The target was a DUF1890 domain-containing protein from Methanomicrobiales: MPDSQPETRYKTNEKNDPMPGSAEPKSATLLLGCPEVPVQMAIALYMAHRLQKQGTEVLATGNPSVLNLLKVSDPEKRYLPQMIVLERCIGEVVEKKGICDLCEVFAHNDASIQYAGTMRYLLPGTRLVLVVFGRAPEVLAETITFPCEKIVEKAVHNPMQLKMKINGVFGWAASRT

The starting design was a minibinder of 63 residues: MSPSAAELKEWVDGSKDYIDNEINPKDLESYEEYQILRKGDKVARGMMKRMLAAQLAADAAAQ

This is the structural model for those sequences.
């Protein structure tokens, strides 16, 4: 039955080999939204760290303002991913130079959803995960019309509940040290 | 979209040092994870305070 093969459904059980989303990606793009919702910066730096720690090549993209905030958050550059402004990132993807295994989009407004839709179109074989956050993420998530995985959590200041959901989706264990 | 001064003030007043006050570092995978979250939180809080100051100045000029 066609509906028995949902490639967009999150799979918690890490289906057997080979399985999309169950292997650690070799490359990931993190698309950051405008920096007006403060929790984004902590979560973005955290995700970049977790991905890089597992050996993933990480590229963060977004407008110049959010990338500058990311850069100055870690002046010693201990956790920073590589960065490219969004317009250039999209241009490279159009030229088929920016293909990645994972594209994760931080979405707190309609503009972020539009960027995610563009990435879905340009990267049809890429695992697309939207982290939908802010004050009313459920309302925003209902506007998504394209196939993607969704992590939906109300988060403005406190990163911990959103971080826990992200950990669950990516199989990142909570610390017990 | 431009948040109002009231919205910015609510965010600034509601912004507590969550990483320092609400989160026990031992509940995280490592102290490094705690430091990473703290780095992002501090830069974002600084930006919000600047946005509030700018919005208050703009509101005052419009009176």

The binder's second helix lay along the target, from Pro35, Pro38 and Leu69 at one end, across Met41, Ala42 and Leu45, to Tyr46, His49 and Tyr79. Its first helix and connecting loop met the target around Asn158 to Met160. Every structure and outcome here was computed, and none was measured at the bench.

## Step 1: S4R + W11L

Both substitutions fell in the binder's first helix. Ser4 had no lasting contact, while Trp11 grazed the target's Glu36, Arg135 and His157. The modelled interaction got much stronger, and the pair became the running best. Leu11 rested against target Pro38, perhaps an easier fit for a smaller hydrophobic group. Arg4 found no stable partner, but the two effects could not be separated.

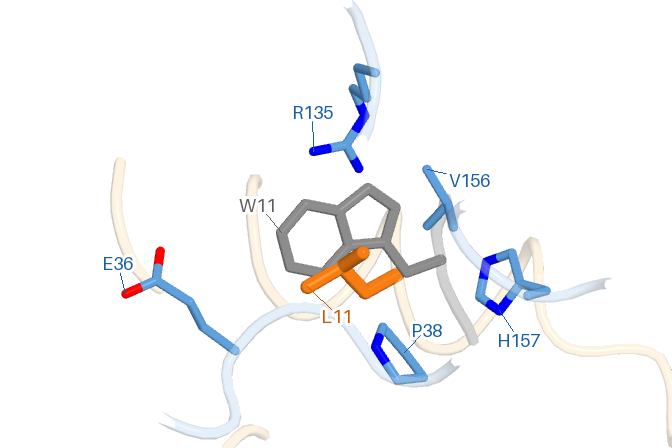
W11L near target Glu36, Pro38 and His157, with the old side chain gray, the new one orange and the target's residues blue. Dashes in these pictures mark polar contacts in a single prediction; the text goes by what most predictions agree on, which may be fewer bonds.

## Step 2: K39Q

In the second helix, binder Lys39 touched target Tyr79 and formed a salt bridge with Asp74. Glutamine was predicted to weaken binding, so lysine stayed. The new side chain met target Ser73 instead, and the likely cost was losing the charge pair.

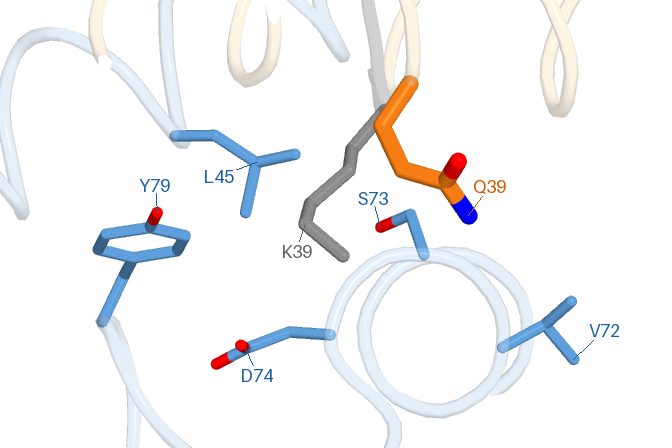
K39Q beside target Ser73, Asp74 and Tyr79.

## Step 3: L28V + L37M

The binder's loop residue Leu28 leaned on target Met160 and Lys163, and its second-helix Leu37 on target Ala42. The modelled interaction got weaker, and both leucines stayed. Met37 added target Tyr46, Pro159 and Lys163, but Val28 lost its hold, and binder Glu33 lost its salt bridge to Lys163. The shorter loop side chain was a plausible cause, though never tested alone.

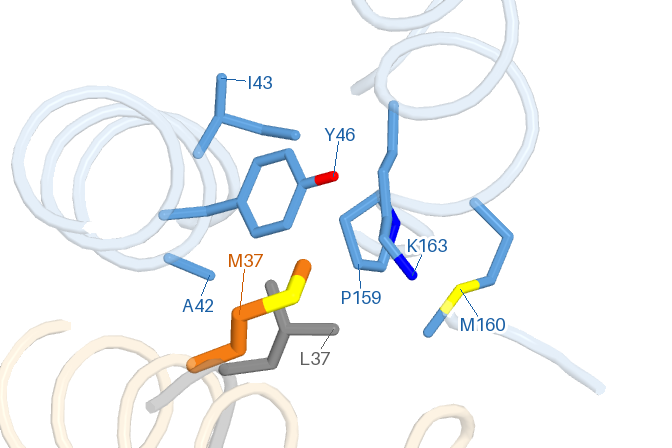
L37M among target Ala42, Tyr46, Pro159 and Lys163.

## Step 4: I36F

Binder Ile36, in the second helix, nestled among the target's Leu45, Tyr46, His49 and Tyr79. Phenylalanine was predicted to weaken binding sharply and was dropped. The ring kept only His49 and Tyr79, and binder Glu32 lost its hydrogen bond to Tyr79 while gaining a salt bridge to target Lys53. A flat ring probably could not settle where the branched chain had.

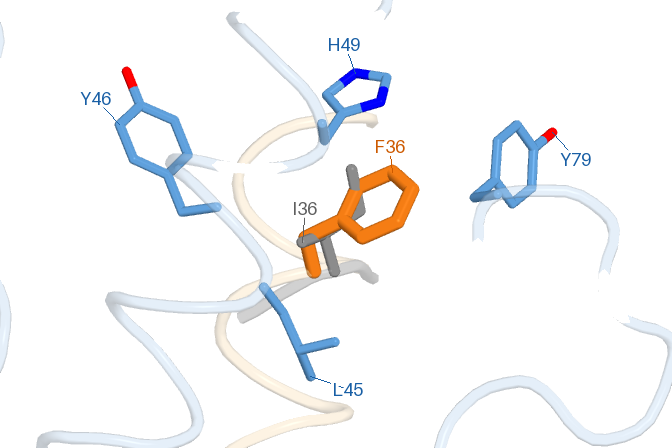
I36F among target Leu45, Tyr46, His49 and Tyr79.

## Step 5: S30H

Ser30, in the binder's loop, had no regular partner on the target. With histidine the modelled interaction weakened, and the running best stood. His30 reached target Ser175, but binder Ile23 and Leu28 both let go of target Met160. Despite gains by binder Tyr18 and Glu22, the loop may have rearranged unfavorably.

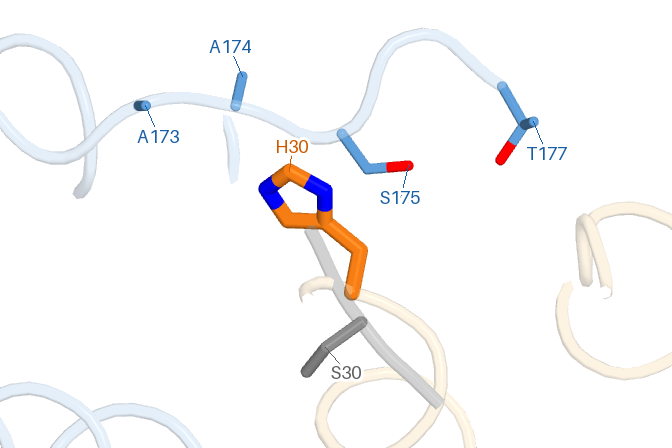
S30H near target Ala173, Ala174 and Ser175.

## Step 6: G40W

Binder Gly40, in the second helix, just brushed the target's Met41, Ala42 and Leu45. Tryptophan was predicted to weaken binding greatly and was discarded. The binder could no longer be placed reliably, which suggested that the helices lay too close here to admit a large ring.

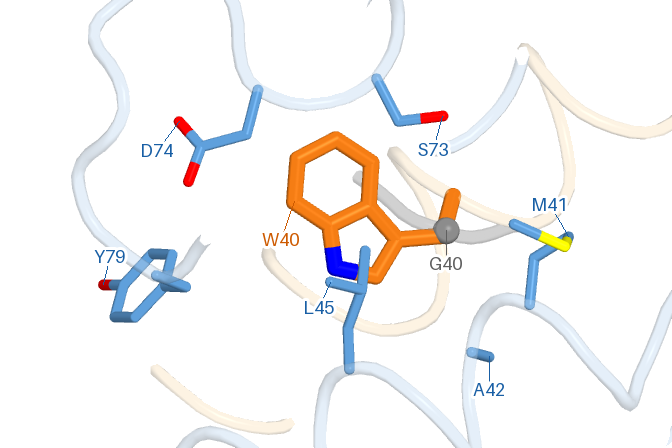
G40W with target Met41, Ala42 and Leu45.

## Step 7: D41L

Next door, binder Asp41 made only glancing contact with target Ala42 and His157. The modelled interaction got far stronger, and leucine joined the running best. Leu41 sat against Ala42, and binder Ser15 gained a backbone hydrogen bond to His157, although binder Ile19 and Ile23 lost their contacts. A nonpolar side chain likely suited this patch better than a carboxylate, which is costly to take out of water.

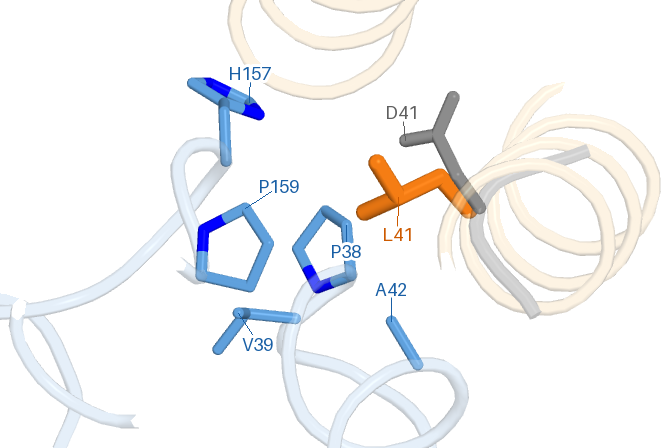
D41L beside target Pro38, Val39, Ala42 and His157.

## Step 8: M48N

Farther along that helix, binder Met48 lay against target Pro38. Asparagine was predicted to weaken binding, so methionine remained. Asn48 hydrogen-bonded to the backbone of target Glu36, but binder Leu11 came off Pro38 and binder Ala44 off target Met41. The polar bond apparently did not repay the lost hydrophobic packing.

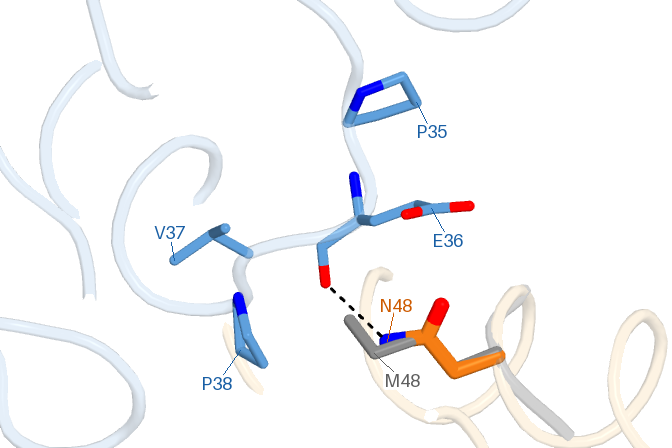
M48N near target Pro35, Glu36 and Pro38.

## Step 9: E29Y + G40I

In the binder, loop residue Glu29 skimmed target Ala173 to Arg176, while Gly40 skimmed target Pro38, Met41, Ala42 and Leu45. The modelled interaction got much weaker, and neither substitution was kept. No dependable arrangement of the complex emerged. Crowding at position 40 would fit the tryptophan result, though tyrosine's share was unknown.

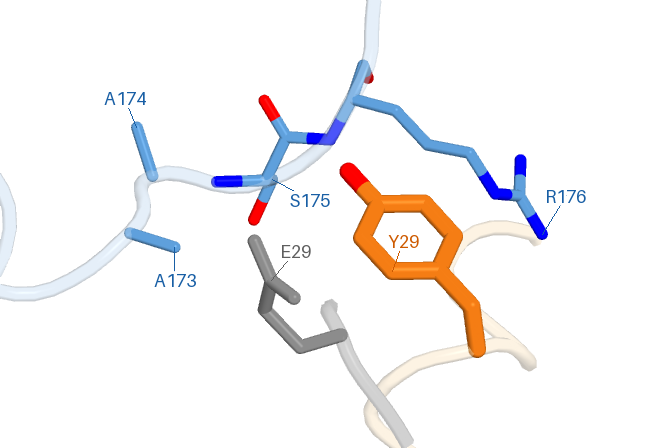
E29Y, laid onto the earlier design's pose, near target Ala173 to Arg176.

## Step 10: G14N

Gly14, in the binder's first helix, lightly touched target His157. Asparagine left predicted binding about the same and was not adopted. Asn14 made fuller contact with His157, while binder Ser15 lost its hydrogen bond there, possibly an even trade.

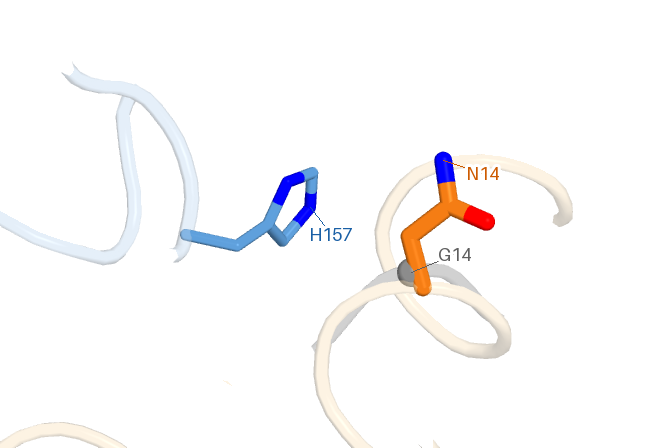
G14N beside target His157.

## Step 11: L11M

Binder Leu11 rested on target Pro38. With methionine the modelled interaction hardly changed, and leucine stayed. Met11 held Pro38 and added target Val156, while binder Ser15 again lost its hydrogen bond. Either flexible, nonpolar side chain seemed adequate.

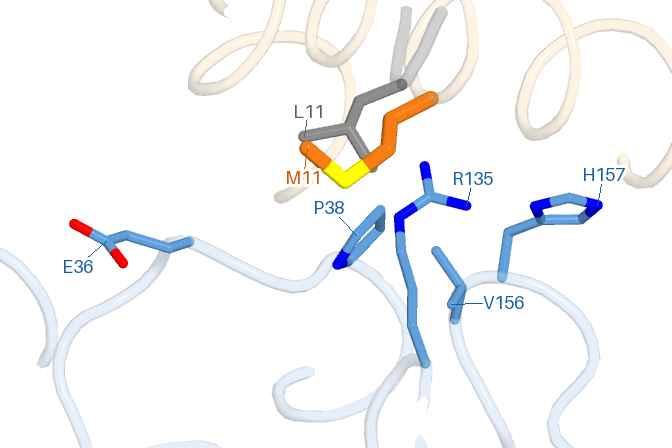
L11M near target Pro38, Val156 and His157.

## Step 12: E32G + G40I

Binder Glu32, in the second helix, touched the target's His49, formed a salt bridge with Arg78 and hydrogen-bonded to Tyr79. Binder Gly40 grazed the target around Ala42. The pair was predicted to weaken binding severely and was set aside. The binder's position became uncertain. Lost polar contacts, a more flexible helix and bulk at position 40 could each have contributed.

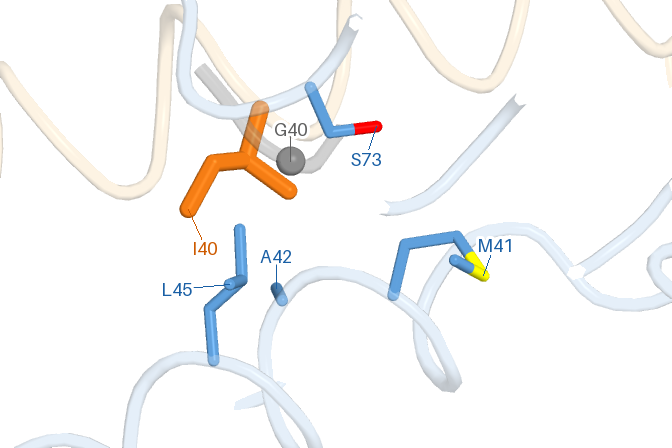
G40I with target Met41, Ala42 and Leu45.

## Step 13: L37F

Binder Leu37 now contacted target Ala42, Tyr46 and Pro159. Predicted binding was essentially unchanged with phenylalanine, and the running best stood. The ring kept those partners and added the target's Ile43, Met160 and Lys163, while binder Leu11 left target Pro38. There seemed to be spare room here, but filling it brought no net benefit.

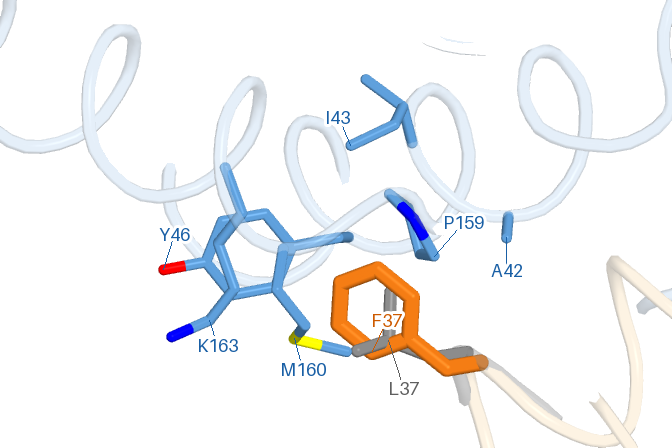
L37F among target Ala42, Ile43, Tyr46, Pro159 and Met160.

## Step 14: G14Y

Here tyrosine replaced binder Gly14, with its faint contact to target His157. The modelled interaction got weaker, so glycine remained. Tyr14 lay against His157, while the binder lost Ser15's hydrogen bond and Leu11's contact with target Pro38. Asparagine had broken that same bond without a net penalty, so the ring's bulk may have mattered.

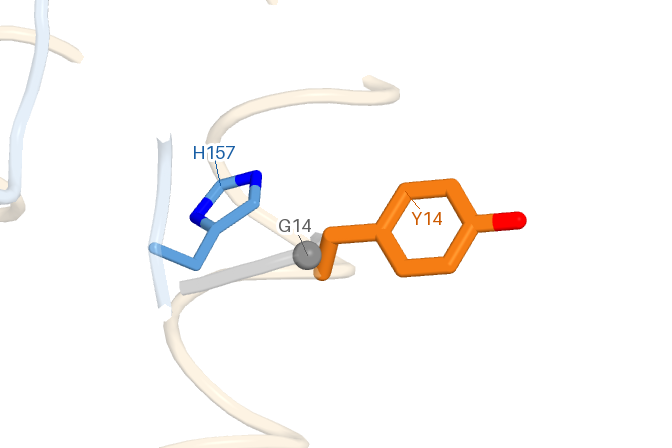
G14Y beside target His157.

## Step 15: V43P

Binder Val43, within the second helix, fitted against target Leu69, Val72 and Ser73. Proline was predicted to weaken binding greatly and was rejected. Pro43 kept Leu69 and Ser73 but lost Val72, and contacts shifted as far away as binder Leu28. Lacking a backbone amide hydrogen, proline probably distorted the helix.

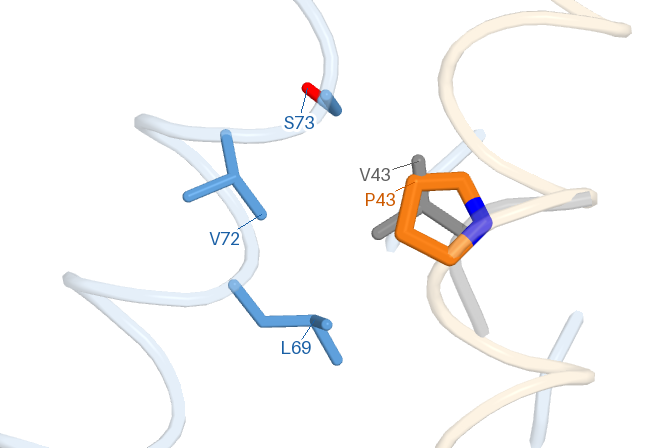
V43P near target Leu69, Val72 and Ser73.

## Step 16: R4I + E10D

In the binder's first helix, Arg4 had no persistent contact, and Glu10 only brushed target Arg135 and His157. The modelled interaction got far weaker, and both substitutions were dropped. Ile4 found no partner, while Asp10 actually gained a salt bridge to Arg135, so the contacts did not explain the result. Both replacements favor helices less, which offered one possible reason.

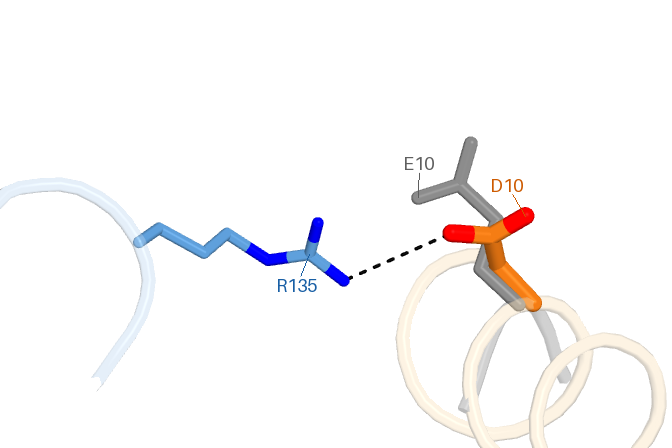
E10D beside target Arg135.

## Step 17: E29Y + G40F

Binder Glu29 lay loosely by target Ala173 to Arg176, and binder Gly40 by target Pro38, Met41, Ala42 and Leu45. These substitutions were predicted to weaken binding sharply and were not retained. No trustworthy placement was found. As in step 9, crowding at position 40 was the likelier cause, with tyrosine never tested alone.

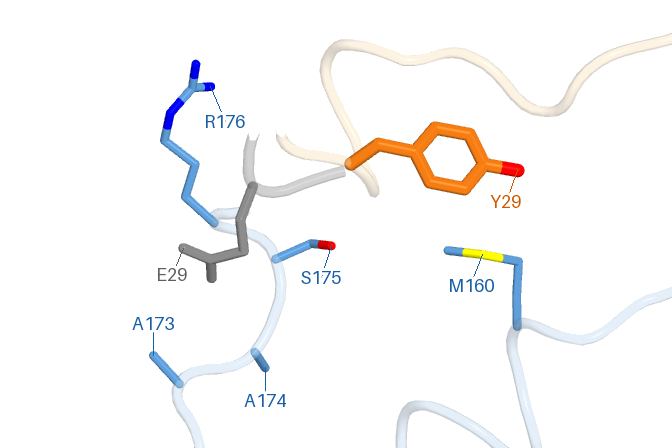
E29Y, laid onto the earlier design's pose, near target Met160 and Ala173 to Arg176.

## Step 18: G40L

This step changed only binder Gly40, which grazed target Pro38, Met41, Ala42 and Leu45. The modelled interaction became much weaker, and glycine stayed. Again the complex could not be modelled with confidence. Every replacement tried here, aromatic or aliphatic, was consistent with too little space, though small side chains went untested.

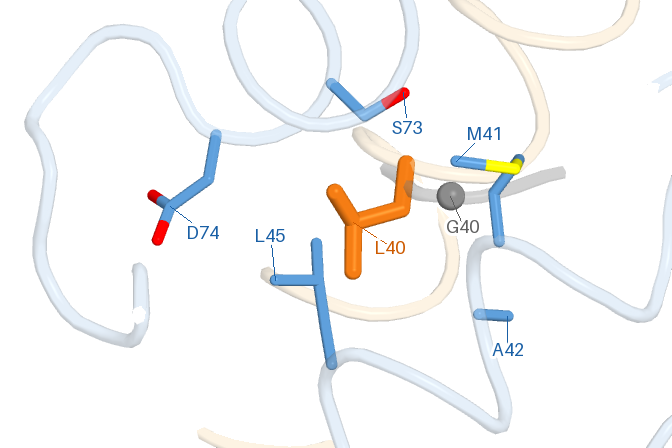
G40L with target Met41, Ala42 and Leu45.

## Step 19: M47Y

Binder Met47, in the second helix, lay on target Pro35 and Leu69. Tyrosine was predicted to strengthen binding and entered the running best. Tyr47 kept both partners and added target Cys34, while binder Met48 also reached Pro35. At target Pro38, binder Ser15 took over from Leu11. The broad ring probably covered this end of the site more fully.

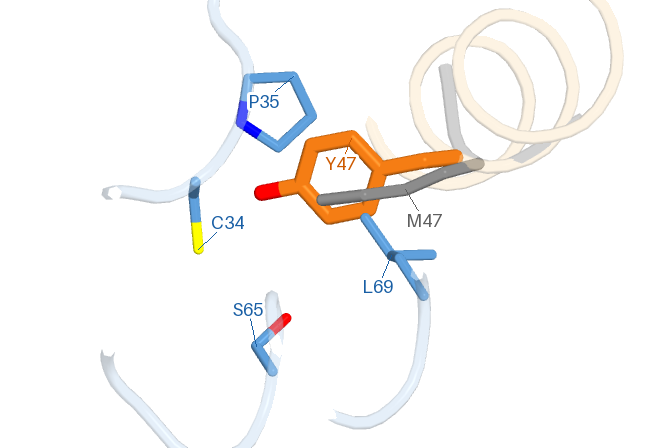
M47Y among target Cys34, Pro35 and Leu69.

## The overall best

The best design carried S4R + W11L + D41L + M47Y, and its confidently modelled interaction was far stronger than that of the start: MSPRAAELKELVDGSKDYIDNEINPKDLESYEEYQILRKGLKVARGYMKRMLAAQLAADAAAQ

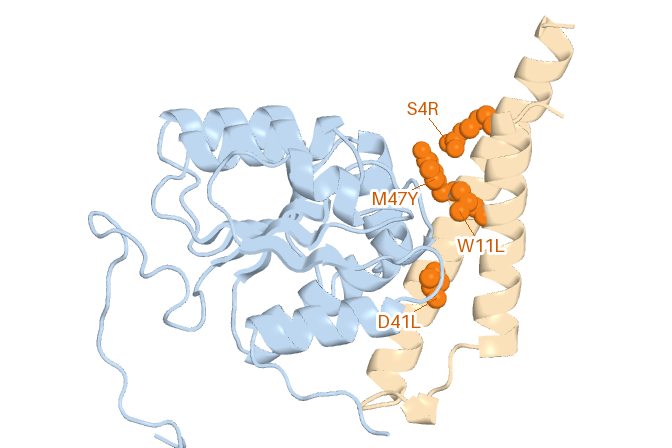
The final complex, with the target pale blue, the binder pale orange and the side chains of S4R + W11L + D41L + M47Y as orange spheres.

So what did this target want? The predictions favored a close-fitting, largely nonpolar face on the binder's second helix. That meant branched Ile36 against target Leu45 and Tyr46, leucine or phenylalanine at 37, glycine at 40, and leucine rather than aspartate at 41, facing target Ala42. Farther along, they favored Val43 and Tyr47 by target Leu69, and Met48 on target Pro38.

Around that core, the best model paired the binder's acidic Glu29, Glu32 and Glu33 with the target's basic Arg50, Arg78 and Lys163. It also kept binder Lys39, with Leu28 on target Met160 and binder Ser15 and Tyr18 by target His157. Leucine and methionine served about equally at binder position 11, while Arg4's own contribution remained unresolved.

Within the binder, the predictions argued against bulk at 40, a ring at 14, 30 or 36, proline at 43, losing the charge at 39, and trading nonpolar packing for a hydrogen bond at 48.